Shaping an antibody against a bacterial YdhR family protein

The target, a YdhR family protein or one domain of it: MAQKLVQINFHYAIPKQQLQAGTDEALALIQQAPGLIWKIWIYNDQDKIAGGIYLFENEDTARAYANGPVVASLKNSPVFSDFNVRLFDIMREQSQATHAYLGGSFPH

The starting antibody Fv: VH: EVKLQESGGGLVQPGGSMKLSCVASGFTFSSHYMSWVRQSPEKGLEWVAEILTKLRSYATHYAESVKGKFIISRDDSKSRLYLQMNSLRAEDTGIYYCVLFSFFRYSMDYWGQGTSVTVSS VL: DIQLTQSPAFMAASPGEKVTITCSVSSSDIDIFVHWYQQKSETSPKPWIYGTSNLASGVPVRFSGSGSGTSYSLTISSMEAEDAATYYCQQLDEYPYTFGGGTKLEIK

Backbone model:
Amino acid sequence: MAQKLVQINFHYAIPKQQLQAGTDEALALIQQAPGLIWKIWIYNDQDKIAGGIYLFENEDTARAYANGPVVASLKNSPVFSDFNVRLFDIMREQSQATHAYLGGSFPH
Amino acid sequence: EVKLQESGGGLVQPGGSMKLSCVASGFTFSSHYMSWVRQSPEKGLEWVAEILTKLRSYATHYAESVKGKFIISRDDSKSRLYLQMNSLRAEDTGIYYCVLFSFFRYSMDYWGQGTSVTVSS
Amino acid sequence: DIQLTQSPAFMAASPGEKVTITCSVSSSDIDIFVHWYQQKSETSPKPWIYGTSNLASGVPVRFSGSGSGTSYSLTISSMEAEDAATYYCQQLDEYPYTFGGGTKLEIK
């Protein structure tokens, strides 16, 4: 099954310092997400947009996360709005040619 | 189910010291910021201190009224929160609550039952 | 520091009356989130309204929260005897976290 990328963006109505509390709280839950290969955590404090770019092993694990309890909790939070959750296929040749890491474990 | 249980309160003389403890269960303690809040008839509810997680090097924040006197700490392996209270005065008398901050609701969602501290001769 | 001033400090209401408790915020022109707690004799405070307008689990729908800028309120559309308690507002947007002085609500 082909790897799948999830992109999540949302607006946050709280100071960046309080957003940090949320990312720290969510870290352990996201580390345990089935099929997650990596996540890039992103924010733009000028536009008040936060989110992530997630690489999953396959579409089933990507969809399970996107419809799962962590994302649901974010959508139910009073401090977040304007959710955008999108799944993408990966252009593998171009991504690898530009040095994207698409594997599981990092070499030592 | 989230549970917070404070202990260690009691009667103490002015100038004395006391250490409060809070046992936590029902959530991943090490992933959450934790606070102490106190309550007295004169001042009502007053936030005392907060301690962050290991990712943030256990950074601490204090109300001005207790800075330099109180030390908040935590032991993630035991799921325990502590408050070392030194140089106690009468105005430190009150009920002390262990409080869980919840990011997803952006609120202090869970409070212990409180432990009573009386600073009196 | 953000100071919260509750008004009134005390009130009594008959069954069926509308009750409004206010929380004035010393902060400038930025909106914050105001949280409300209910406390009855010899118990710890209970989360009641979070994020200004969201009812905590189990809170009756006759309660509502609203506000923006420097003025926030808790409203009971129709007072019931079980609503007699002390209500506190709180902010968590910046250190030091602060509470209002409380409003003691009694049933007539």

The antibody starts out on a helical stretch of the target that includes Q18, Q20, A21, D24 and E25, a second helix carrying S73 and L74, and loops at A13 to P15 and S77 to F80. Numbering runs sequentially along each chain. Antibody residues are marked heavy-chain or light-chain, and all others belong to the target. Every structure here is modelled, and each outcome is inferred from a calculated assessment of the interface rather than measured. Each candidate is built on and compared with the template, the best design so far.

1. What comes of combining heavy-chain R56D, F104V and Y106T with light-chain F33M? The arginine forms a salt bridge with D24, heavy-chain F104 rests on S73 and L74, and the other two rings cover I14 and V79. The candidate underperforms badly in silico, and no reliable binding pose emerges. Placing an acid beside D24 and stripping away aromatic surface are both plausible causes, but their effects cannot be separated.

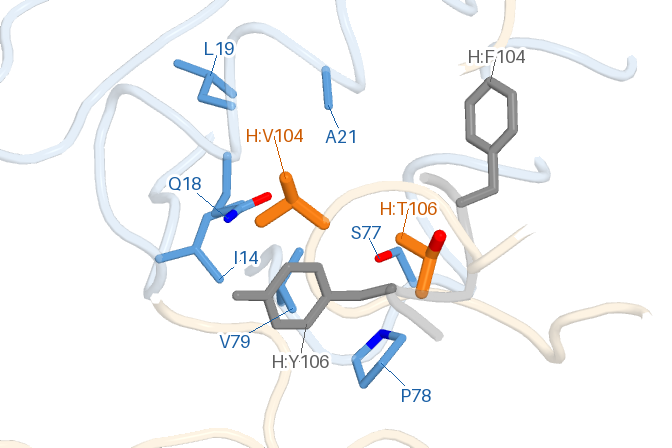
Heavy-chain F104V and Y106T near I14, Q18, S77 and V79, with old side chains gray, new ones orange and target residues blue. Dashes in these pictures mark polar contacts in a single prediction; a bond that most other predictions lack is treated as absent in the text.

2. How do heavy-chain R56Y, F101Y, S102T and F104P fare together? In that order, the original residues pair with D24, lie against A21, graze E25, and contact S73, L74 and S77. The calculation strongly disfavors the set and cannot place the antibody with confidence. Tyrosine lacks the charge for a salt bridge, and proline restricts the backbone, so either could contribute.

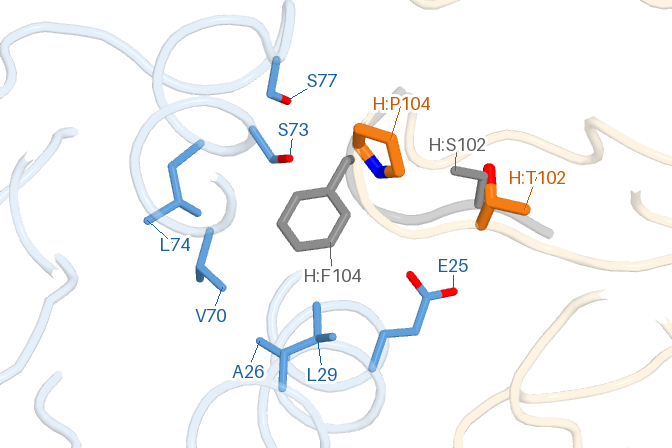
Heavy-chain F104P and S102T near E25, L29, S73 and L74.

3. What about heavy-chain Y33D, S102K and Y106W with light-chain Y50I? Heavy-chain Y33 hydrogen-bonds to Q20 and D24, heavy-chain S102 skims E25, heavy-chain Y106 lies on I14, Q18 and V79, and light-chain Y50 meets P78. This candidate underperforms by a wide margin, again without a trustworthy pose. Repulsion between the new aspartate and D24 is one possibility among several.

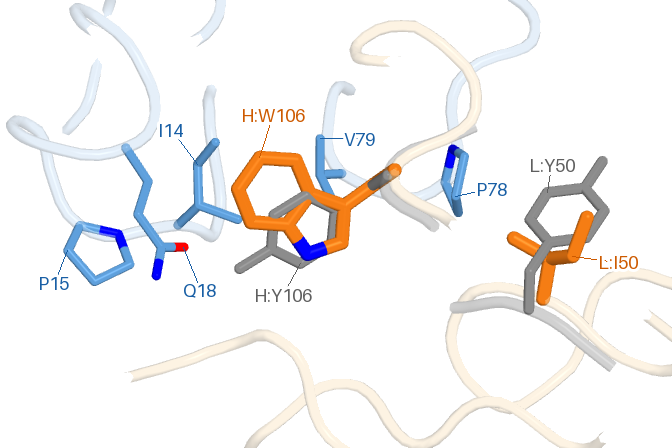
Heavy-chain Y106W and light-chain Y50I near I14, Q18, P78 and V79.

4. What does light-chain Y50W do alone? This framework tyrosine sits against P78. The calculation has no real preference, so the template stays. Tryptophan also meets P78, while contacts around G22 and E25 shift. The larger ring seems to add little against the proline.

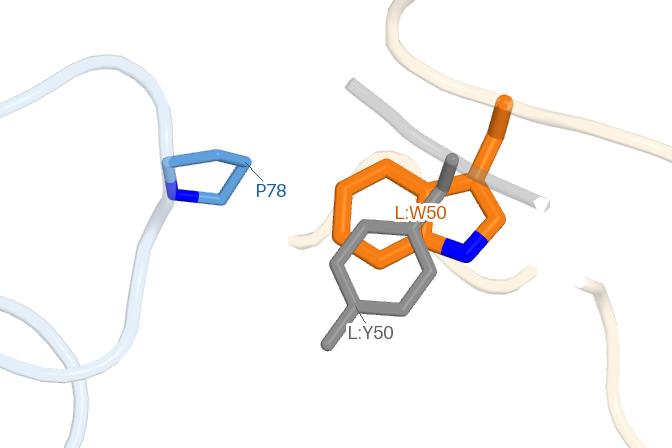
Light-chain Y50W beside P78.

5. What follows from reversing a charge with heavy-chain R105E? The arginine, in CDR-H3, only brushes P78. The candidate outperforms in silico and becomes the template. Glutamate lies against S73 and hydrogen-bonds to it. Heavy-chain S102 and the backbone of heavy-chain F104 gain hydrogen bonds to E25, while heavy-chain H32 loses its own. The benefit may come from reseating the whole loop as much as from the new side chain.

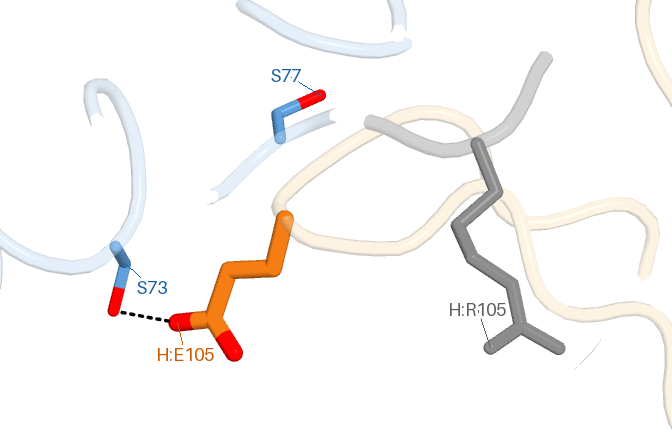
Heavy-chain R105E near S73 and S77.

6. How does heavy-chain F104N perform alongside light-chain Y95L? The phenylalanine now nestles among E25, A26, L29 and L74, whereas the tyrosine hardly reaches Q17. The pair is disfavored by the calculation. Asparagine keeps the backbone hydrogen bond to E25 but none of the packing, and leucine finds no lasting partner. Leaving a largely hydrophobic patch uncovered is the likelier cost, though neither mutation is tested alone.

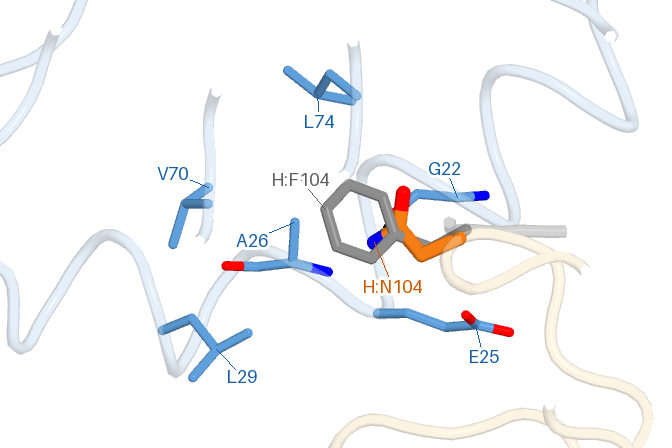
Heavy-chain F104N among E25, A26, L29 and L74.

7. Does light-chain N54R make a difference? The asparagine, in CDR-L2, touches P78. In silico the result is essentially level, and the mutation is set aside. Arginine keeps that contact and adds a hydrogen bond to the backbone of N76. A bond at the edge of the site may gain little over the bonds to water it replaces.

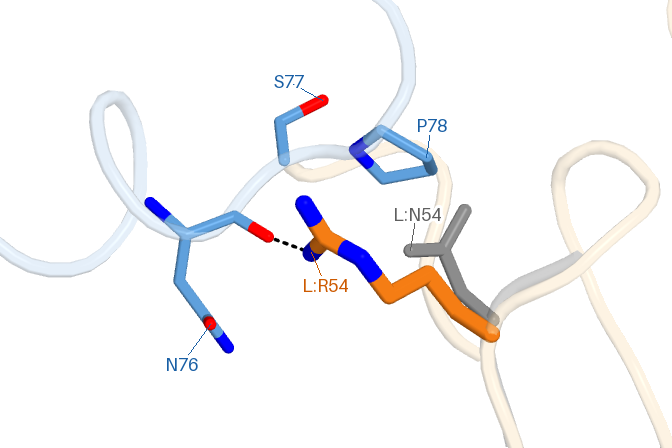
Light-chain N54R near N76, S77 and P78.

8. What happens when heavy-chain F103R joins light-chain Y50L, N54R and D93E? The phenylalanine lies on Q18 and A21, with its backbone bonded to E25. Light-chain Y50 and N54 touch P78, and light-chain D93 touches P15. The calculation favors this candidate, and all four mutations enter the template. Heavy-chain R103 hydrogen-bonds to Q18 while keeping the A21 and E25 contacts, and light-chain R54 again reaches N76. Light-chain Y95 and Y97 gain hydrogen bonds to Q17 and Q18 respectively, though heavy-chain S102 loses its bond to E25. A richer polar network around Q18 could explain the gain, but no single mutation can claim it.

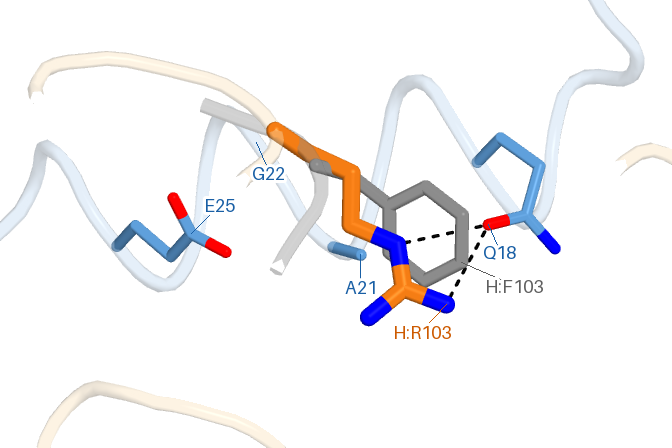
Heavy-chain F103R near Q18, A21, G22 and E25.

9. What is the effect of light-chain L92T and Y97F? The leucine is in faint contact with Q18, and the tyrosine hydrogen-bonds to it. The candidate performs about as well as the template, which is retained. Both new side chains only graze Q18, but the backbone of light-chain E93 now bonds to it, and heavy-chain S102 regains E25. These contacts may offset the missing hydroxyl.

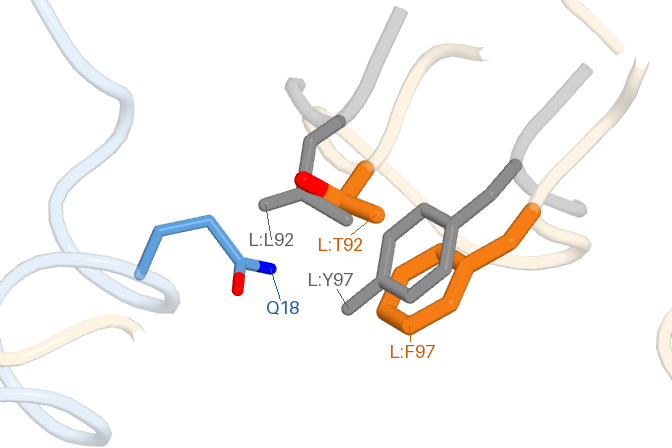
Light-chain Y97F and L92T beside Q18.

10. How is heavy-chain R56F received by itself? The arginine leans on Q20 and forms the salt bridge with D24. It is heavily disfavored by the calculation, which finds no dependable pose. Phenylalanine offers the acid neither a charge nor a hydrogen bond, suggesting that this position needs polar chemistry and cannot rely on bulk.

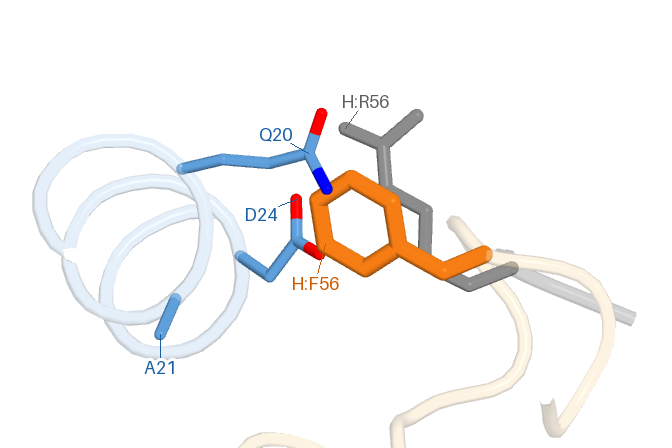
Heavy-chain R56F near Q20, A21 and D24.

11. And heavy-chain R56N, which replaces the same partner of Q20 and D24 with a small amide? It underperforms in silico, plainly but less severely. Asparagine hydrogen-bonds to D24, yet the salt bridge and the packing on Q20 are gone, and light-chain Y95 lets go of Q17. A neutral donor appears to replace only part of what arginine's charge and reach provide.

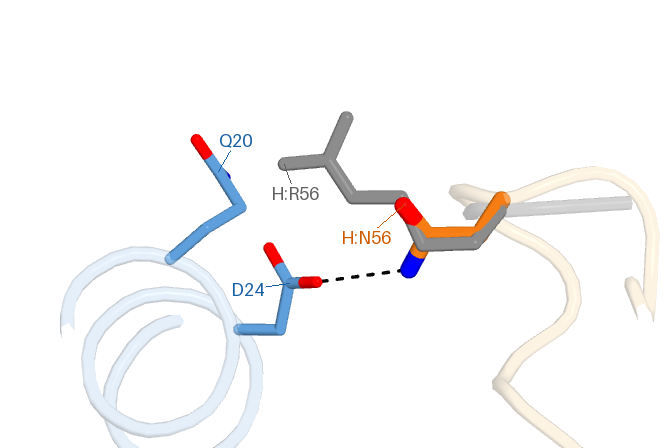
Heavy-chain R56N near Q20 and D24.

12. Where do heavy-chain R56Q and E105T lead with light-chain F33L and R54N? In the template these positions respectively meet Q20 and D24, touch L29, cover A13, I14 and V79, and contact N76 and P78. The calculation disfavors the combination sharply. Glutamine keeps Q20 and bonds to D24 without a charge, while threonine reaches S73 and S77. Leucine retains only V79, and asparagine only P78. The lost salt bridge and thinner hydrophobic cover probably both matter.

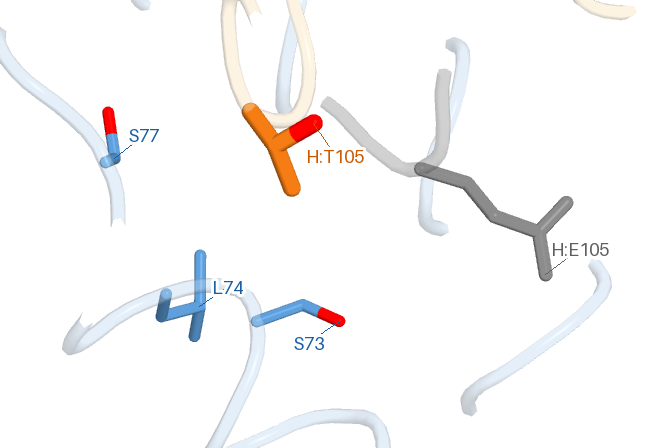
Heavy-chain E105T near S73, L74 and S77.

13. What do heavy-chain T53V and D109F bring? The threonine scarcely meets D24, and the aspartate has no persistent contact with the target. Together they outperform the template in silico, and both are carried forward. Valine packs against D24, as heavy-chain R56 now does too. Heavy-chain S102 bonds to E25, and heavy-chain R103 adds packing on Q18. A snugger fit around D24 may help, but the phenylalanine stays off the target, and the contacts do not reveal whether it contributes.

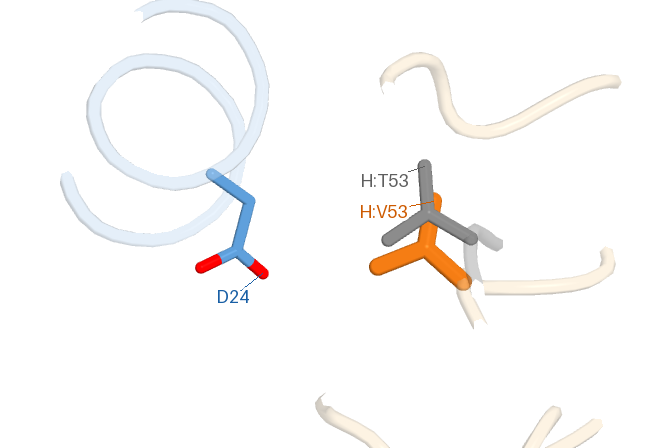
Heavy-chain T53V beside D24.

14. How do heavy-chain S31I and E105M work with light-chain L50W and Y97L? The serine touches E25, the glutamate's backbone bonds to S77, the leucine skirts P78, and the tyrosine bonds to Q18. The candidate underperforms greatly. Isoleucine and tryptophan make much the same contacts as their predecessors, methionine rests on S73 without the S77 bond, and light-chain L97 loses Q18. Bonds from heavy-chain Y33 to Q20 and light-chain E93 to Q18 also vanish. The added hydrophobic surface seems a poor exchange for these hydrogen bonds.

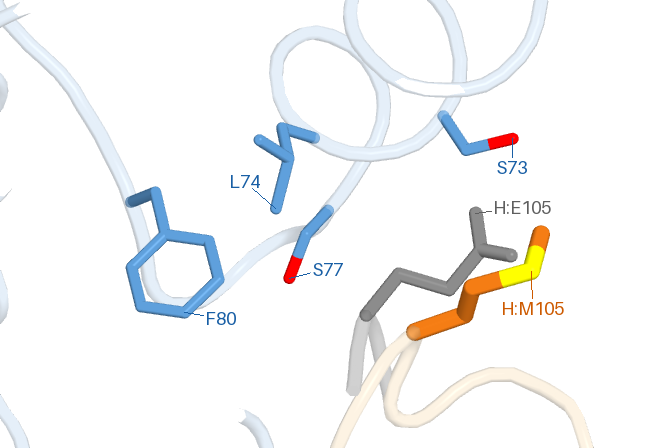
Heavy-chain E105M near S73, L74, S77 and F80.

15. What results from heavy-chain F101L and Y106R plus light-chain F33L and R54E? Heavy-chain F101 grazes E25, and heavy-chain Y106 covers I14, P78 and V79. Light-chain F33 lies on A13, I14 and V79, and light-chain R54 bonds to N76. This set is strongly disfavored by the calculation. Heavy-chain R106 makes no stable contact, light-chain L33 holds only V79, and light-chain E54 loses the N76 bond. Removing both rings from the nonpolar patch around I14 is a likely, though not isolated, cause.

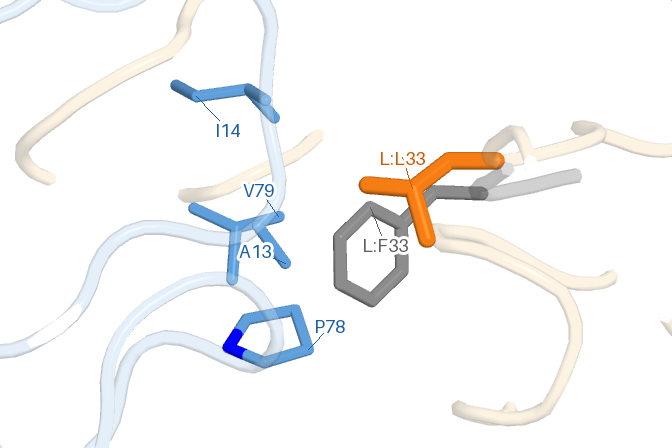
Light-chain F33L near A13, I14, P78 and V79.

16. What does heavy-chain R103H change? The arginine lies along Q18 and A21, hydrogen-bonds to Q18, and bonds to E25 through its backbone. In silico the candidate underperforms by a large margin. Histidine keeps those hydrogen bonds and the A21 contact but no longer packs on Q18. Elsewhere, heavy-chain E105 loses S77, heavy-chain Y106 loses I14, and light-chain E93 loses Q18. The shorter side chain may unsettle the loop, although the modest local change does not fully explain so large a drop.

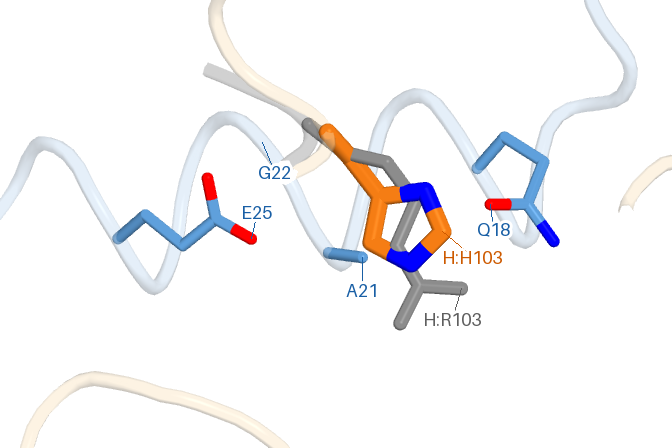
Heavy-chain R103H near Q18, A21, G22 and E25.

The best design overall is candidate 13, which carries heavy-chain T53V, F103R, R105E and D109F with light-chain Y50L, N54R and D93E. It far outperforms the start in silico, and its interface is predicted with confidence.

Its sequence: VH: EVKLQESGGGLVQPGGSMKLSCVASGFTFSSHYMSWVRQSPEKGLEWVAEILVKLRSYATHYAESVKGKFIISRDDSKSRLYLQMNSLRAEDTGIYYCVLFSRFEYSMFYWGQGTSVTVSS VL: DIQLTQSPAFMAASPGEKVTITCSVSSSDIDIFVHWYQQKSETSPKPWILGTSRLASGVPVRFSGSGSGTSYSLTISSMEAEDAATYYCQQLEEYPYTFGGGTKLEIK

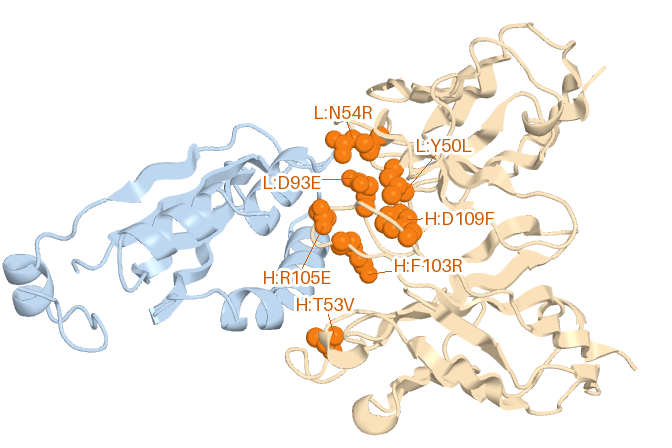
The whole final complex, with the target pale blue, the antibody pale orange and side chains that differ from the start as orange spheres.

What, then, does this target want from a binder? The predictions favor a positive, long-reaching partner for D24, supplied by heavy-chain R56, with heavy-chain Y33 hydrogen-bonding alongside and heavy-chain V53 packed close. They favor arginine over histidine at heavy-chain 103, where it spans Q18 and A21, and glutamate over arginine at heavy-chain 105, near S73 and S77. The backbone of that loop bonds to E25 and S77.

The nonpolar patches appear to suit aromatic rings: heavy-chain F104 against A26, V70 and L74, and heavy-chain Y106 with light-chain F33 over I14 and V79. That evidence comes from combined mutations and is less certain. Light-chain positions 50, 54, 92 and 97 tolerate some change. The calculations argue against removing the positive charge facing D24, shrinking the central rings or making them polar, and trading several hydrogen bonds for hydrophobic bulk.